The target is a VapC9 PIN-like domain-containing protein from a Candidatus Woesearchaeota archaeon.

Target sequence: MKRIILDTNTLLIPSQCRVDIFSELERVCLFPFEVFTISQAIKELGIILGSGKGKDHRAAALAIAMVKRSNIGIADSPPSLDADKALLAVGKEKDTIIATQDQELKRMLKKQGTPVITLRSKKYFILLNAPW

Starting nanobody, numbered sequentially along the chain: QVQLQESGGGLVQPGGSLRLSCSASGSVSGIVITGWYRQALGKQRELVANIISDDDIEYIDSVKGRFTISRDNAKNMVYLQMNSLKPEDTAVYFCNAVKIIFGDGTYLKDYWGQGTQVTVSS

Folding the sequences together gives this model.
């Protein structure tokens, strides 16, 4: 059973890019998987809700609604780490894939041998660095 | 803590109408979703309607066109207007709020009211 960990920006994709991320996960993941995020991502969404209005506020609210409706779990991560460091730490665990758009995070995940899911052309997911 | 109190349930004939009200009190800042769920006897609680923003209202298919969810933020009230009621709408209706809880690990927490009975009988 693989774990797919979504970062904050990936949670925002459905409202920002009109992409059904679960359909895309089903298409690229030819293996059983469960979907998670980290508490730091929920915190970042909450900060956007508290400080913003307009489209950023709405995108964050819809992302939280998606987390609840789709039963996206919260993976254990050290709460003192910032989001990028938490994703790197969680990404070292067995059977873990990180979904992110962040180029620097993708480079670091490649260095540590963590598979990555990323959005291309604002339309579709690809799976990178998978040893299988 | 958020406290939710429902009112407006009762007995009504098929085709009738009811308006449910839910008041929220306590620490209401940080609520991101409000909505209504229902639980018929012997069944699991199911979503009826959610409101995330004025533009993002969701209904289950069986109530679309008959039920309307709305919110009065000044009064911390959420409403469910139920028209053209059918026997299959008979259930206990629960108000729900989802709040972000910040702390050592941030998470989402559900709050529920005690429920109000809606009975539609011929």
């Amino acid at each position: 059973m693989k774990r797919i960990i979504l970062d904050t920006n990936t949670l925002l994709i459905p409202s920002q890019c009109r992409v059904d991320i679960f359909s895309e996960l089903e298409r690229v993941c030819l293996f059983p998987f469960e979907v998670f995020t980290i508490s730091q991502a929920i915190k970042e969404l909450g900060i956007i809700l508290g400080s913003g209005k307009g489209k950023d506020h709405r995108a964050a609210a819809l992302a939280i609604a998606m987390v609840k409706r789709s039963n996206i779990g919260i993976a254990d991560s050290p709460p003192s780490l910032d989001a990028d460091k938490a994703l790197l730490a969680v990404g070292k665990e067995k059977d873990t894939i990180i979904a992110t758009q962040d180029q620097e995070l993708k480079r670091m995940l490649k260095k540590q041998g963590t598979p990555v899911i990323t959005l291309r052309s604002k339309k579709y997911f690809i799976l990178l660095n998978a040893p299988w | 803590q958020v406290q939710l109190q429902e009112s407006g349930g009762g007995l009504v004939q098929p085709g009738g109408s009811l308006r449910l009200s839910c008041s929220a009190s306590g620490s209401v800042s940080g609520i991101v979703i409000t909505g209504w769920y229902r639980q018929a006897l012997g069944k699991q609680r199911e979503l009826v309607a959610n409101i995330i923003s004025d533009d993002d209202i969701e209904y289950i298919d069986s109530v679309k066109g008959r039920f309307t969810i709305s919110r009065d933020n000044a009064k911390n009230m959420v409403y469910l207007q139920m028209n053209s009621l059918k026997p299959e709408d008979t259930a206990v209706y629960f108000c729900n709020a989802v709040k972000i809880i910040f702390g050592d690990g941030t998470y989402l927490k559900d709050y529920w009211g005690q429920g109000t009975q809606v009975t539609v009988s011929s």

All structures and shifts in binding here come from computation, not experiment.

What happens when the starting nanobody, the first template, changes aspartate 55 to asparagine in CDR2, with threonine 106 to leucine and leucine 108 to isoleucine in CDR3?

The mutant is predicted to diminish binding sharply. In the template, Thr106 rests on target Ile42 and Lys43, Leu108 covers the target's hydrophobic Ile42, Ile64 and Val67, and Asp55 has no lasting partner. The mutant cannot be placed reliably. Reshaping two packed side chains may spoil the fit, but no substitution is isolated. The template stays.

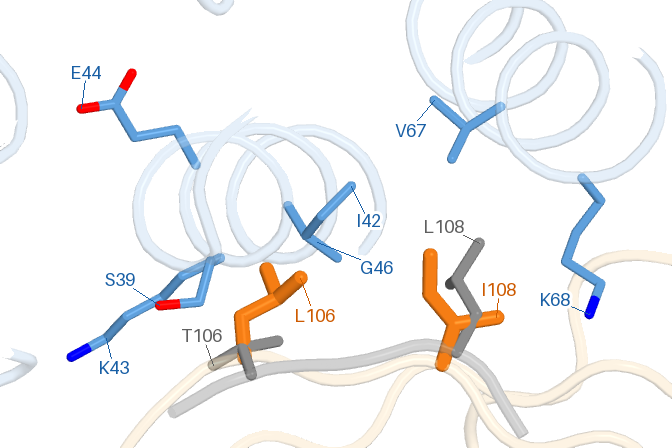
Leucine 108 to isoleucine and threonine 106 to leucine, overlaid on the template's pose near target Ile42, Lys43 and Val67, with old side chains gray, new ones orange and target residues blue. Dashes in these pictures mark polar contacts in a single prediction; only those that persist from model to model count as bonds in the text.

How does the nanobody fare with isoleucine 52 to tyrosine and serine 53 to methionine in CDR2, plus aspartate 104 to isoleucine in CDR3?

These substitutions are predicted to destabilize the complex and are dropped. Binder Ile52 lies against target Ala61, Leu62 and Ala65; tyrosine keeps only Ala65 and hydrogen-bonds to target Arg69. Met53 gains packing on target Leu49 and Ala61, while position 104 stays on target Pro79. Elsewhere, the binder loses its salt bridge to target Arg58, and its Val32 and Leu108 lose packing, suggesting that the bulkier CDR2 shifts the interface.

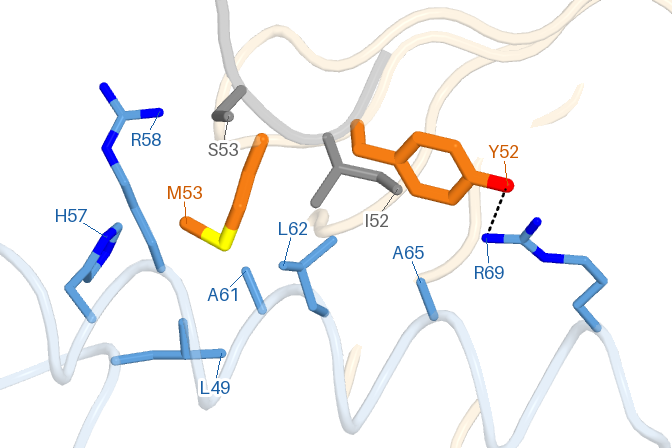
Isoleucine 52 to tyrosine and serine 53 to methionine, with target Leu49, Ala61, Ala65 and Arg69.

What follows from isoleucine 100 to phenylalanine and aspartate 104 to phenylalanine, both in CDR3?

The pair is predicted to destabilize the complex severely, so the template stands. Binder Ile100 and Asp104 lean on target Ile64 and Pro79, respectively. An aromatic ring may be too large at either site, though the mutant gives no dependable structure to check.

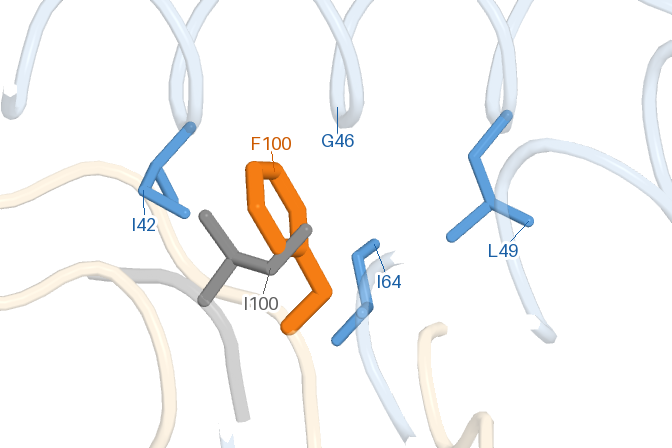
Isoleucine 100 to phenylalanine, among target Ile42, Gly46, Leu49 and Ile64.

What is the effect of aspartate 54 to arginine and aspartate 56 to valine in CDR2?

Together they are predicted to boost binding, and this mutant becomes the template. Binder Asp54 has no stable contact, whereas arginine lies against target His57. Val56 gives up aspartate's salt bridge to target Arg58 but packs against that residue, Ala61 and Leu62. Broader packing plausibly outweighs the lost charge pair, although the credit cannot be divided.

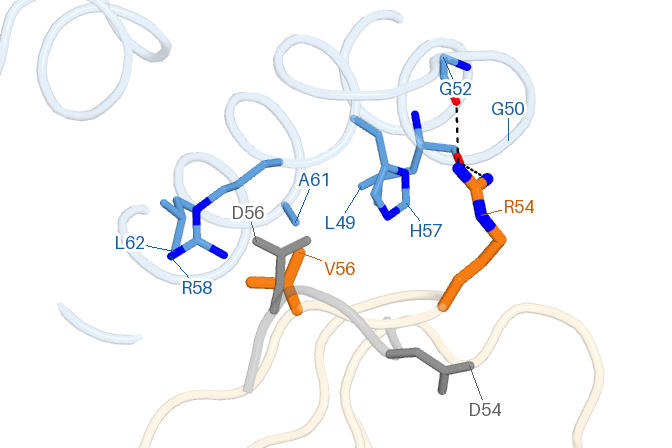
Aspartate 54 to arginine and aspartate 56 to valine near target His57, Arg58, Ala61 and Leu62, with the old binder overlaid on the new pose.

What comes of aspartate 55 to glutamate in CDR2, with threonine 106 to tyrosine and aspartate 110 to tyrosine in CDR3?

This combination is predicted to diminish binding greatly and is discarded. The template's Asp55 only grazes target His57, but Thr106 nestles against target Ser39, Ile42 and Lys43, and Asp110 forms a salt bridge with target Lys68. No trustworthy pose emerges; crowding at 106 and the missing charge at 110 are both possible causes.

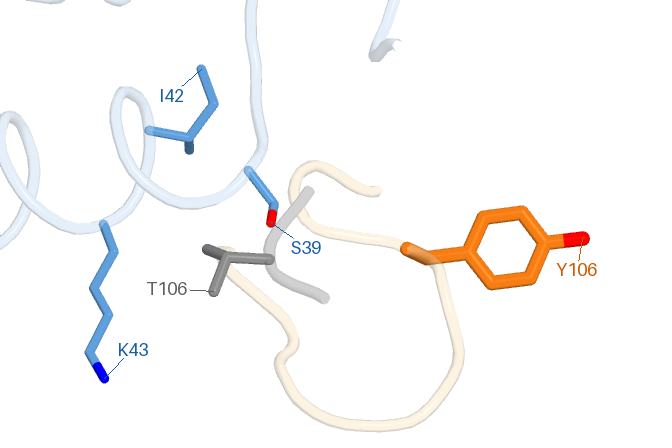
Threonine 106 to tyrosine, overlaid on the template's pose beside target Ser39, Ile42 and Lys43.

What does isoleucine 33 to aspartate, in CDR1, do alone?

It is predicted to destabilize the complex. Binder Ile33 packs against target Ile64, while aspartate merely brushes target Ala65. A charged group probably suits this nonpolar stretch of helix poorly, and a new contact between binder Leu47 and target Arg69 does not compensate. Isoleucine stays.

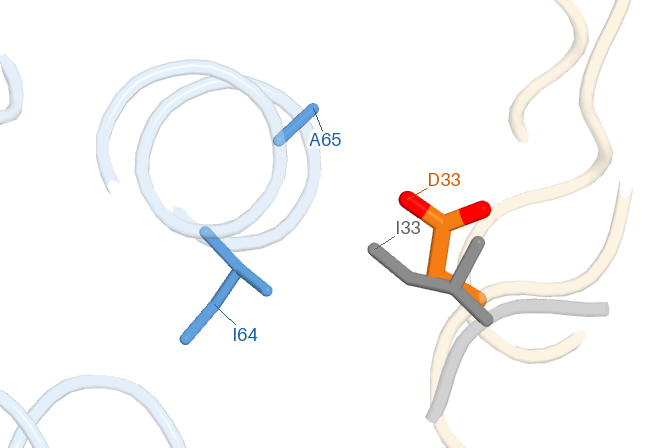
Isoleucine 33 to aspartate, beside target Ile64 and Ala65.

How do arginine 54 to threonine in CDR2 and glycine 105 to histidine in CDR3 compare with the template?

They are predicted to leave binding about the same and are not adopted. Thr54 keeps little of arginine's contact with target His57, while His105 settles on target Pro79, which glycine hardly reaches. Binder Phe102 regains target Lys43, but binder Val56 and Thr106 lose some packing. Gains and losses may cancel.

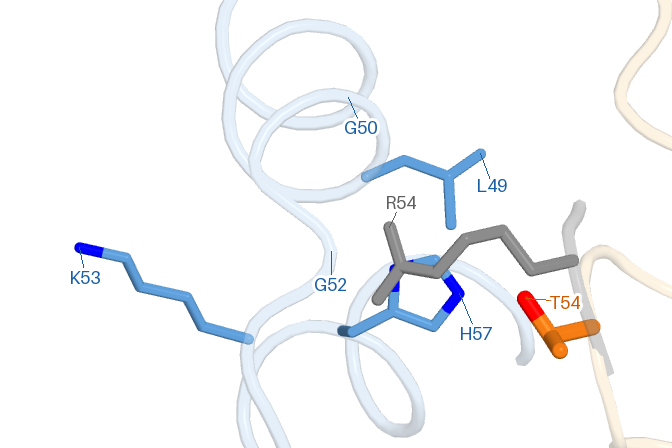
Arginine 54 to threonine, near target Leu49, Gly52 and His57.

What about aspartate 104 to proline in CDR3?

This substitution is predicted to stabilize the complex, and it enters the template. Both side chains rest on Pro79 in a target loop, but with proline present, binder Phe102 recovers its packing against target Lys43. Proline offers a nonpolar ring and restricts the backbone, so it may hold CDR3 in a suitable shape.

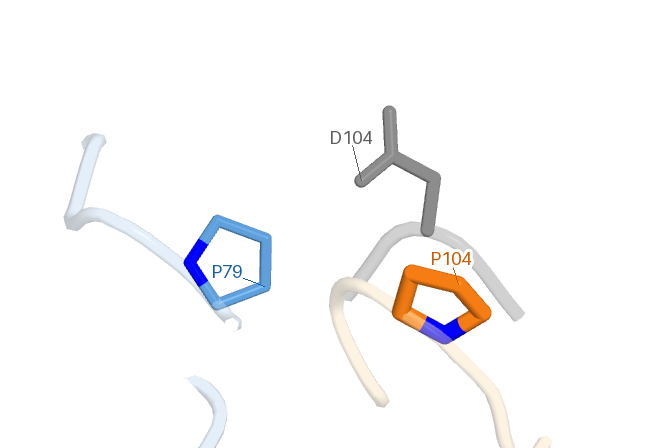
Aspartate 104 to proline, beside target Pro79.

What results from isoleucine 100 to leucine, proline 104 to tyrosine and leucine 108 to tyrosine, all in CDR3?

The trio is predicted to diminish binding, leaving the template in place. Leu100 sits more closely on target Ile64, but Tyr104 loses target Pro79, and Tyr108 leaves the target's Ile42, Ile64 and Val67 for Lys68. The loop appears to rearrange: binder Phe102 and Tyr107 pick up target Ile42, while binder Thr106 lets go of it and Lys43.

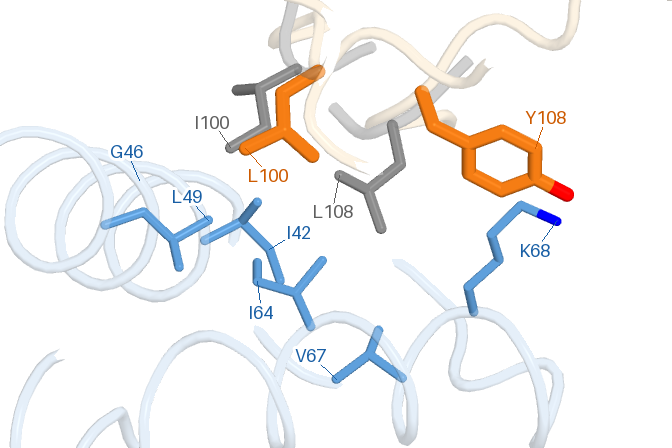
Leucine 108 to tyrosine and isoleucine 100 to leucine, with target Ile42, Ile64, Val67 and Lys68.

How does the complex respond to valine 32 to alanine, arginine 54 to lysine and isoleucine 100 to lysine, one in each CDR?

The mutant is predicted to destabilize it greatly and is set aside. In the template, Val32 meets target Leu49, Arg54 hydrogen-bonds to the target backbone at Leu49 and Gly52, and Ile100 sits loosely among target Ile42, Gly46, Leu49 and Ile64. Burying a lysine in that nonpolar space could be costly, but without a reliable pose the cause remains uncertain.

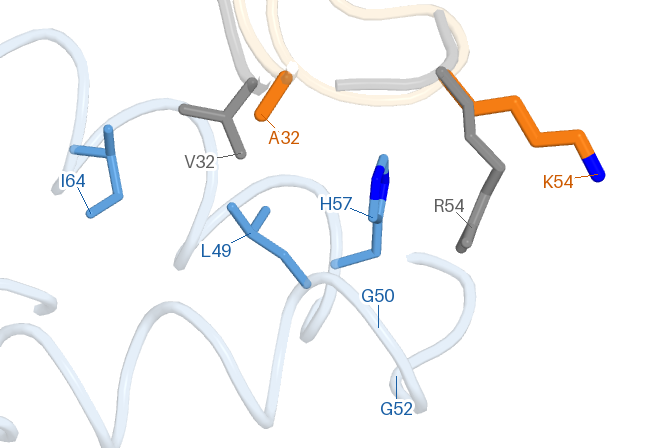
Arginine 54 to lysine and valine 32 to alanine, overlaid on the template's pose near target Leu49, Gly52 and His57.

What happens with phenylalanine 102 to glutamine, glycine 105 to threonine and leucine 108 to glutamine in CDR3?

They are predicted to diminish binding steeply, and none is kept. Gln102 loses phenylalanine's hold on target Lys43, Thr105 stays marginal near target Ser39, and binder Pro104 slips off target Pro79. Gln108 retains target Ile64 and Val67, even hydrogen-bonding to the Ile64 backbone, but loses Ile42. Polar amides seem poor replacements for this hydrophobic surface.

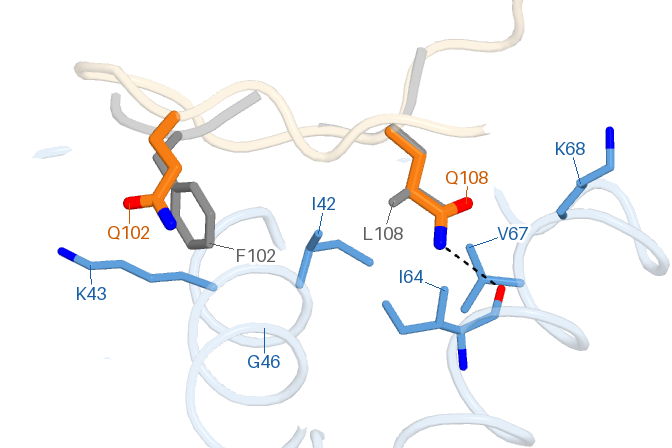
Leucine 108 to glutamine and phenylalanine 102 to glutamine, with target Ile42, Lys43, Ile64 and Val67.

Where do glutamate 58 to proline in CDR2, and glycine 105 to leucine and tyrosine 107 to phenylalanine in CDR3, lead?

The set is predicted to destabilize the complex, so the template holds. Proline removes binder Glu58's salt bridge to target Arg69. Leu105 gains packing on target Ser39 and Pro79, but binder Pro104 loses Pro79. Phe107, like tyrosine, only skims target Ile42. The missing salt bridge and looser contacts at binder Arg54 and Val56 may explain the decline.

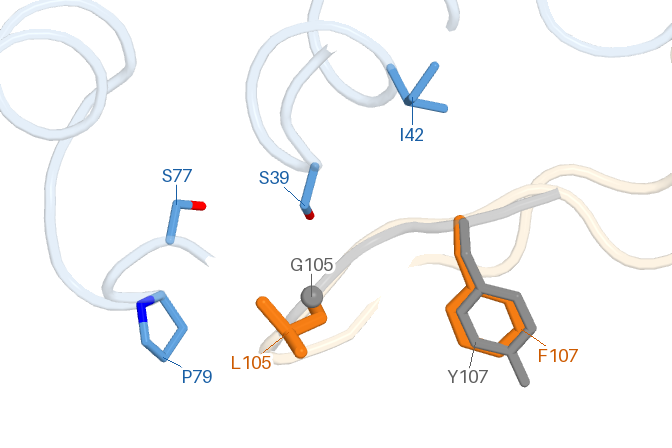
Glycine 105 to leucine and tyrosine 107 to phenylalanine, near target Ser39, Ile42 and Pro79.

What is the result of valine 32 to alanine in CDR1, serine 53 to glycine in CDR2 and aspartate 110 to glutamate in CDR3?

This mutant is predicted to boost binding and takes over as the template. Ala32 loosens contact with target Leu49, and Gly53 gives up serine's hydrogen bond to target His57, which now bonds to the backbone of binder Arg54. Glu110 preserves the salt bridge to target Lys68. Glycine's flexibility or glutamate's longer reach may help, but their effects are not separated.

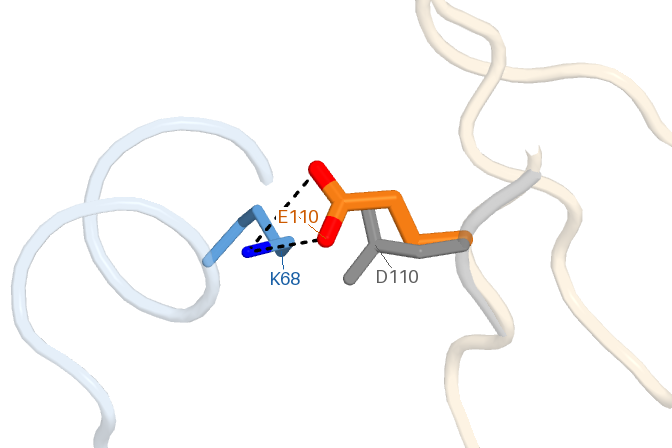
Aspartate 110 to glutamate, beside target Lys68.

How do arginine 54 to histidine in CDR2 and valine 98 to aspartate in CDR3 fare?

They are predicted to diminish binding and are left behind. His54 keeps target His57 but lacks arginine's hydrogen bond to the backbone of target Gly52. Asp98 packs on target Lys68, as valine does, and adds a salt bridge. However, binder Glu110 loses packing on that lysine and binder Leu108 loses target Ile42, so the extra charge pair apparently does not repay the disruption.

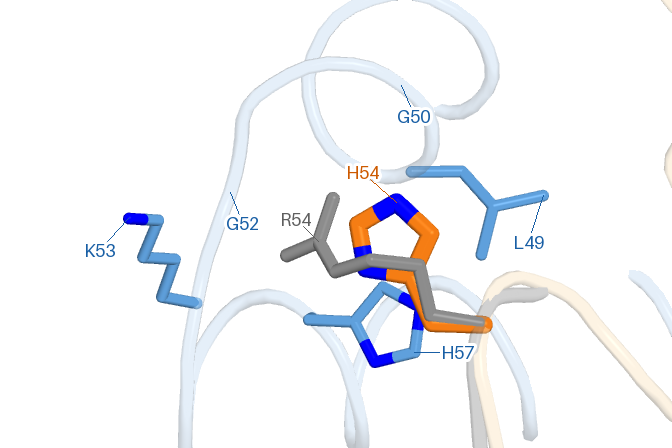
Arginine 54 to histidine, near target Gly52 and His57.

What do aspartate 55 to asparagine in CDR2 and tyrosine 107 to arginine in CDR3 do?

The complex is predicted to be about as stable as before, and the template is retained. Binder position 55 still grazes target His57, and 107 trades a faint contact with target Ile42 for one with Ile74. Both seem peripheral, although binder Leu108 loses target Ile64.

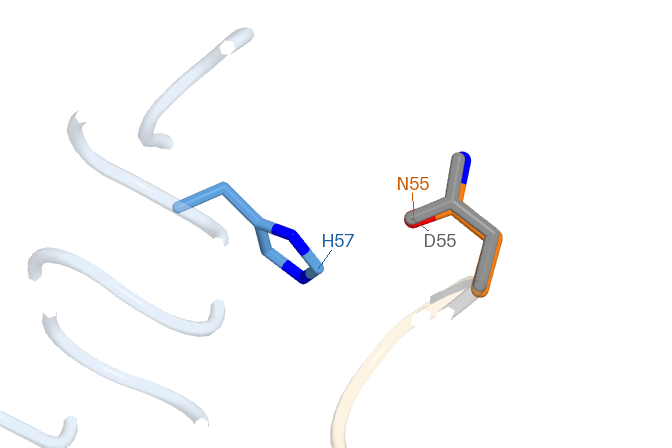
Aspartate 55 to asparagine in the double mutant, beside target His57.

And what does aspartate 55 to asparagine do by itself?

It is predicted to leave binding essentially unchanged, so aspartate remains. Either side chain scarcely reaches target His57, suggesting that this charge matters little. It also points to the CDR3 substitutions as the likelier trouble in the first mutant.

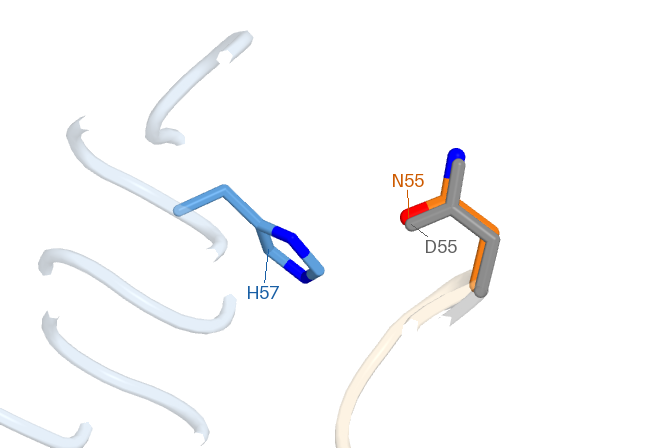
Aspartate 55 to asparagine alone, beside target His57.

The best design overall carries Ala32, Gly53, Arg54, Val56, Pro104 and Glu110, which together are predicted to boost binding greatly over the start.

Its sequence: QVQLQESGGGLVQPGGSLRLSCSASGSVSGIAITGWYRQALGKQRELVANIIGRDVIEYIDSVKGRFTISRDNAKNMVYLQMNSLKPEDTAVYFCNAVKIIFGPGTYLKEYWGQGTQVTVSS

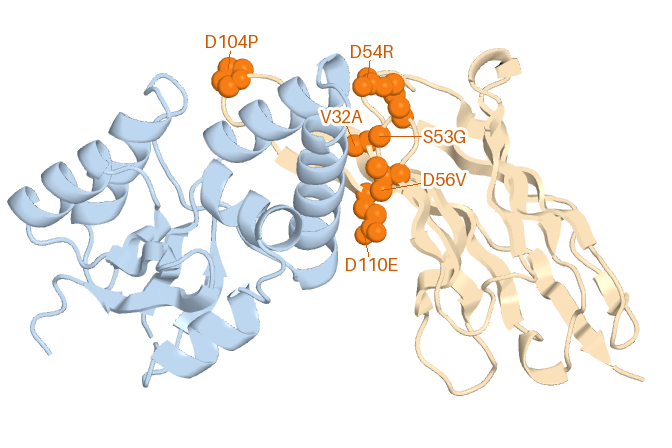
The final complex, with the target pale blue, the binder pale orange and side chains that differ from the start as orange spheres.

Against this target, the predictions favor fitted, largely nonpolar packing along its helices: binder Ile33 on target Ile64 and Ala65, Ile52 and Val56 around target Ala61, Phe102 on target Lys43 and Gly46, compact Thr106 on target Ile42 and Lys43, and Leu108 on target Ile42, Ile64 and Val67. Around this core, they favor acidic binder residues at 58 and 110 for target Arg69 and Lys68, arginine at 54 for target His57 and the Gly52 backbone, and proline at 104 against target Pro79. Binder positions 55 and 107 appear more tolerant.

The predictions disfavor aspartate at binder position 33. Less directly, since these substitutions come in combinations, they argue against extra bulk at 52, 100, 106 and 108, charge at 98 and 100, polar amides at 102 and 108, and removing either remaining salt bridge.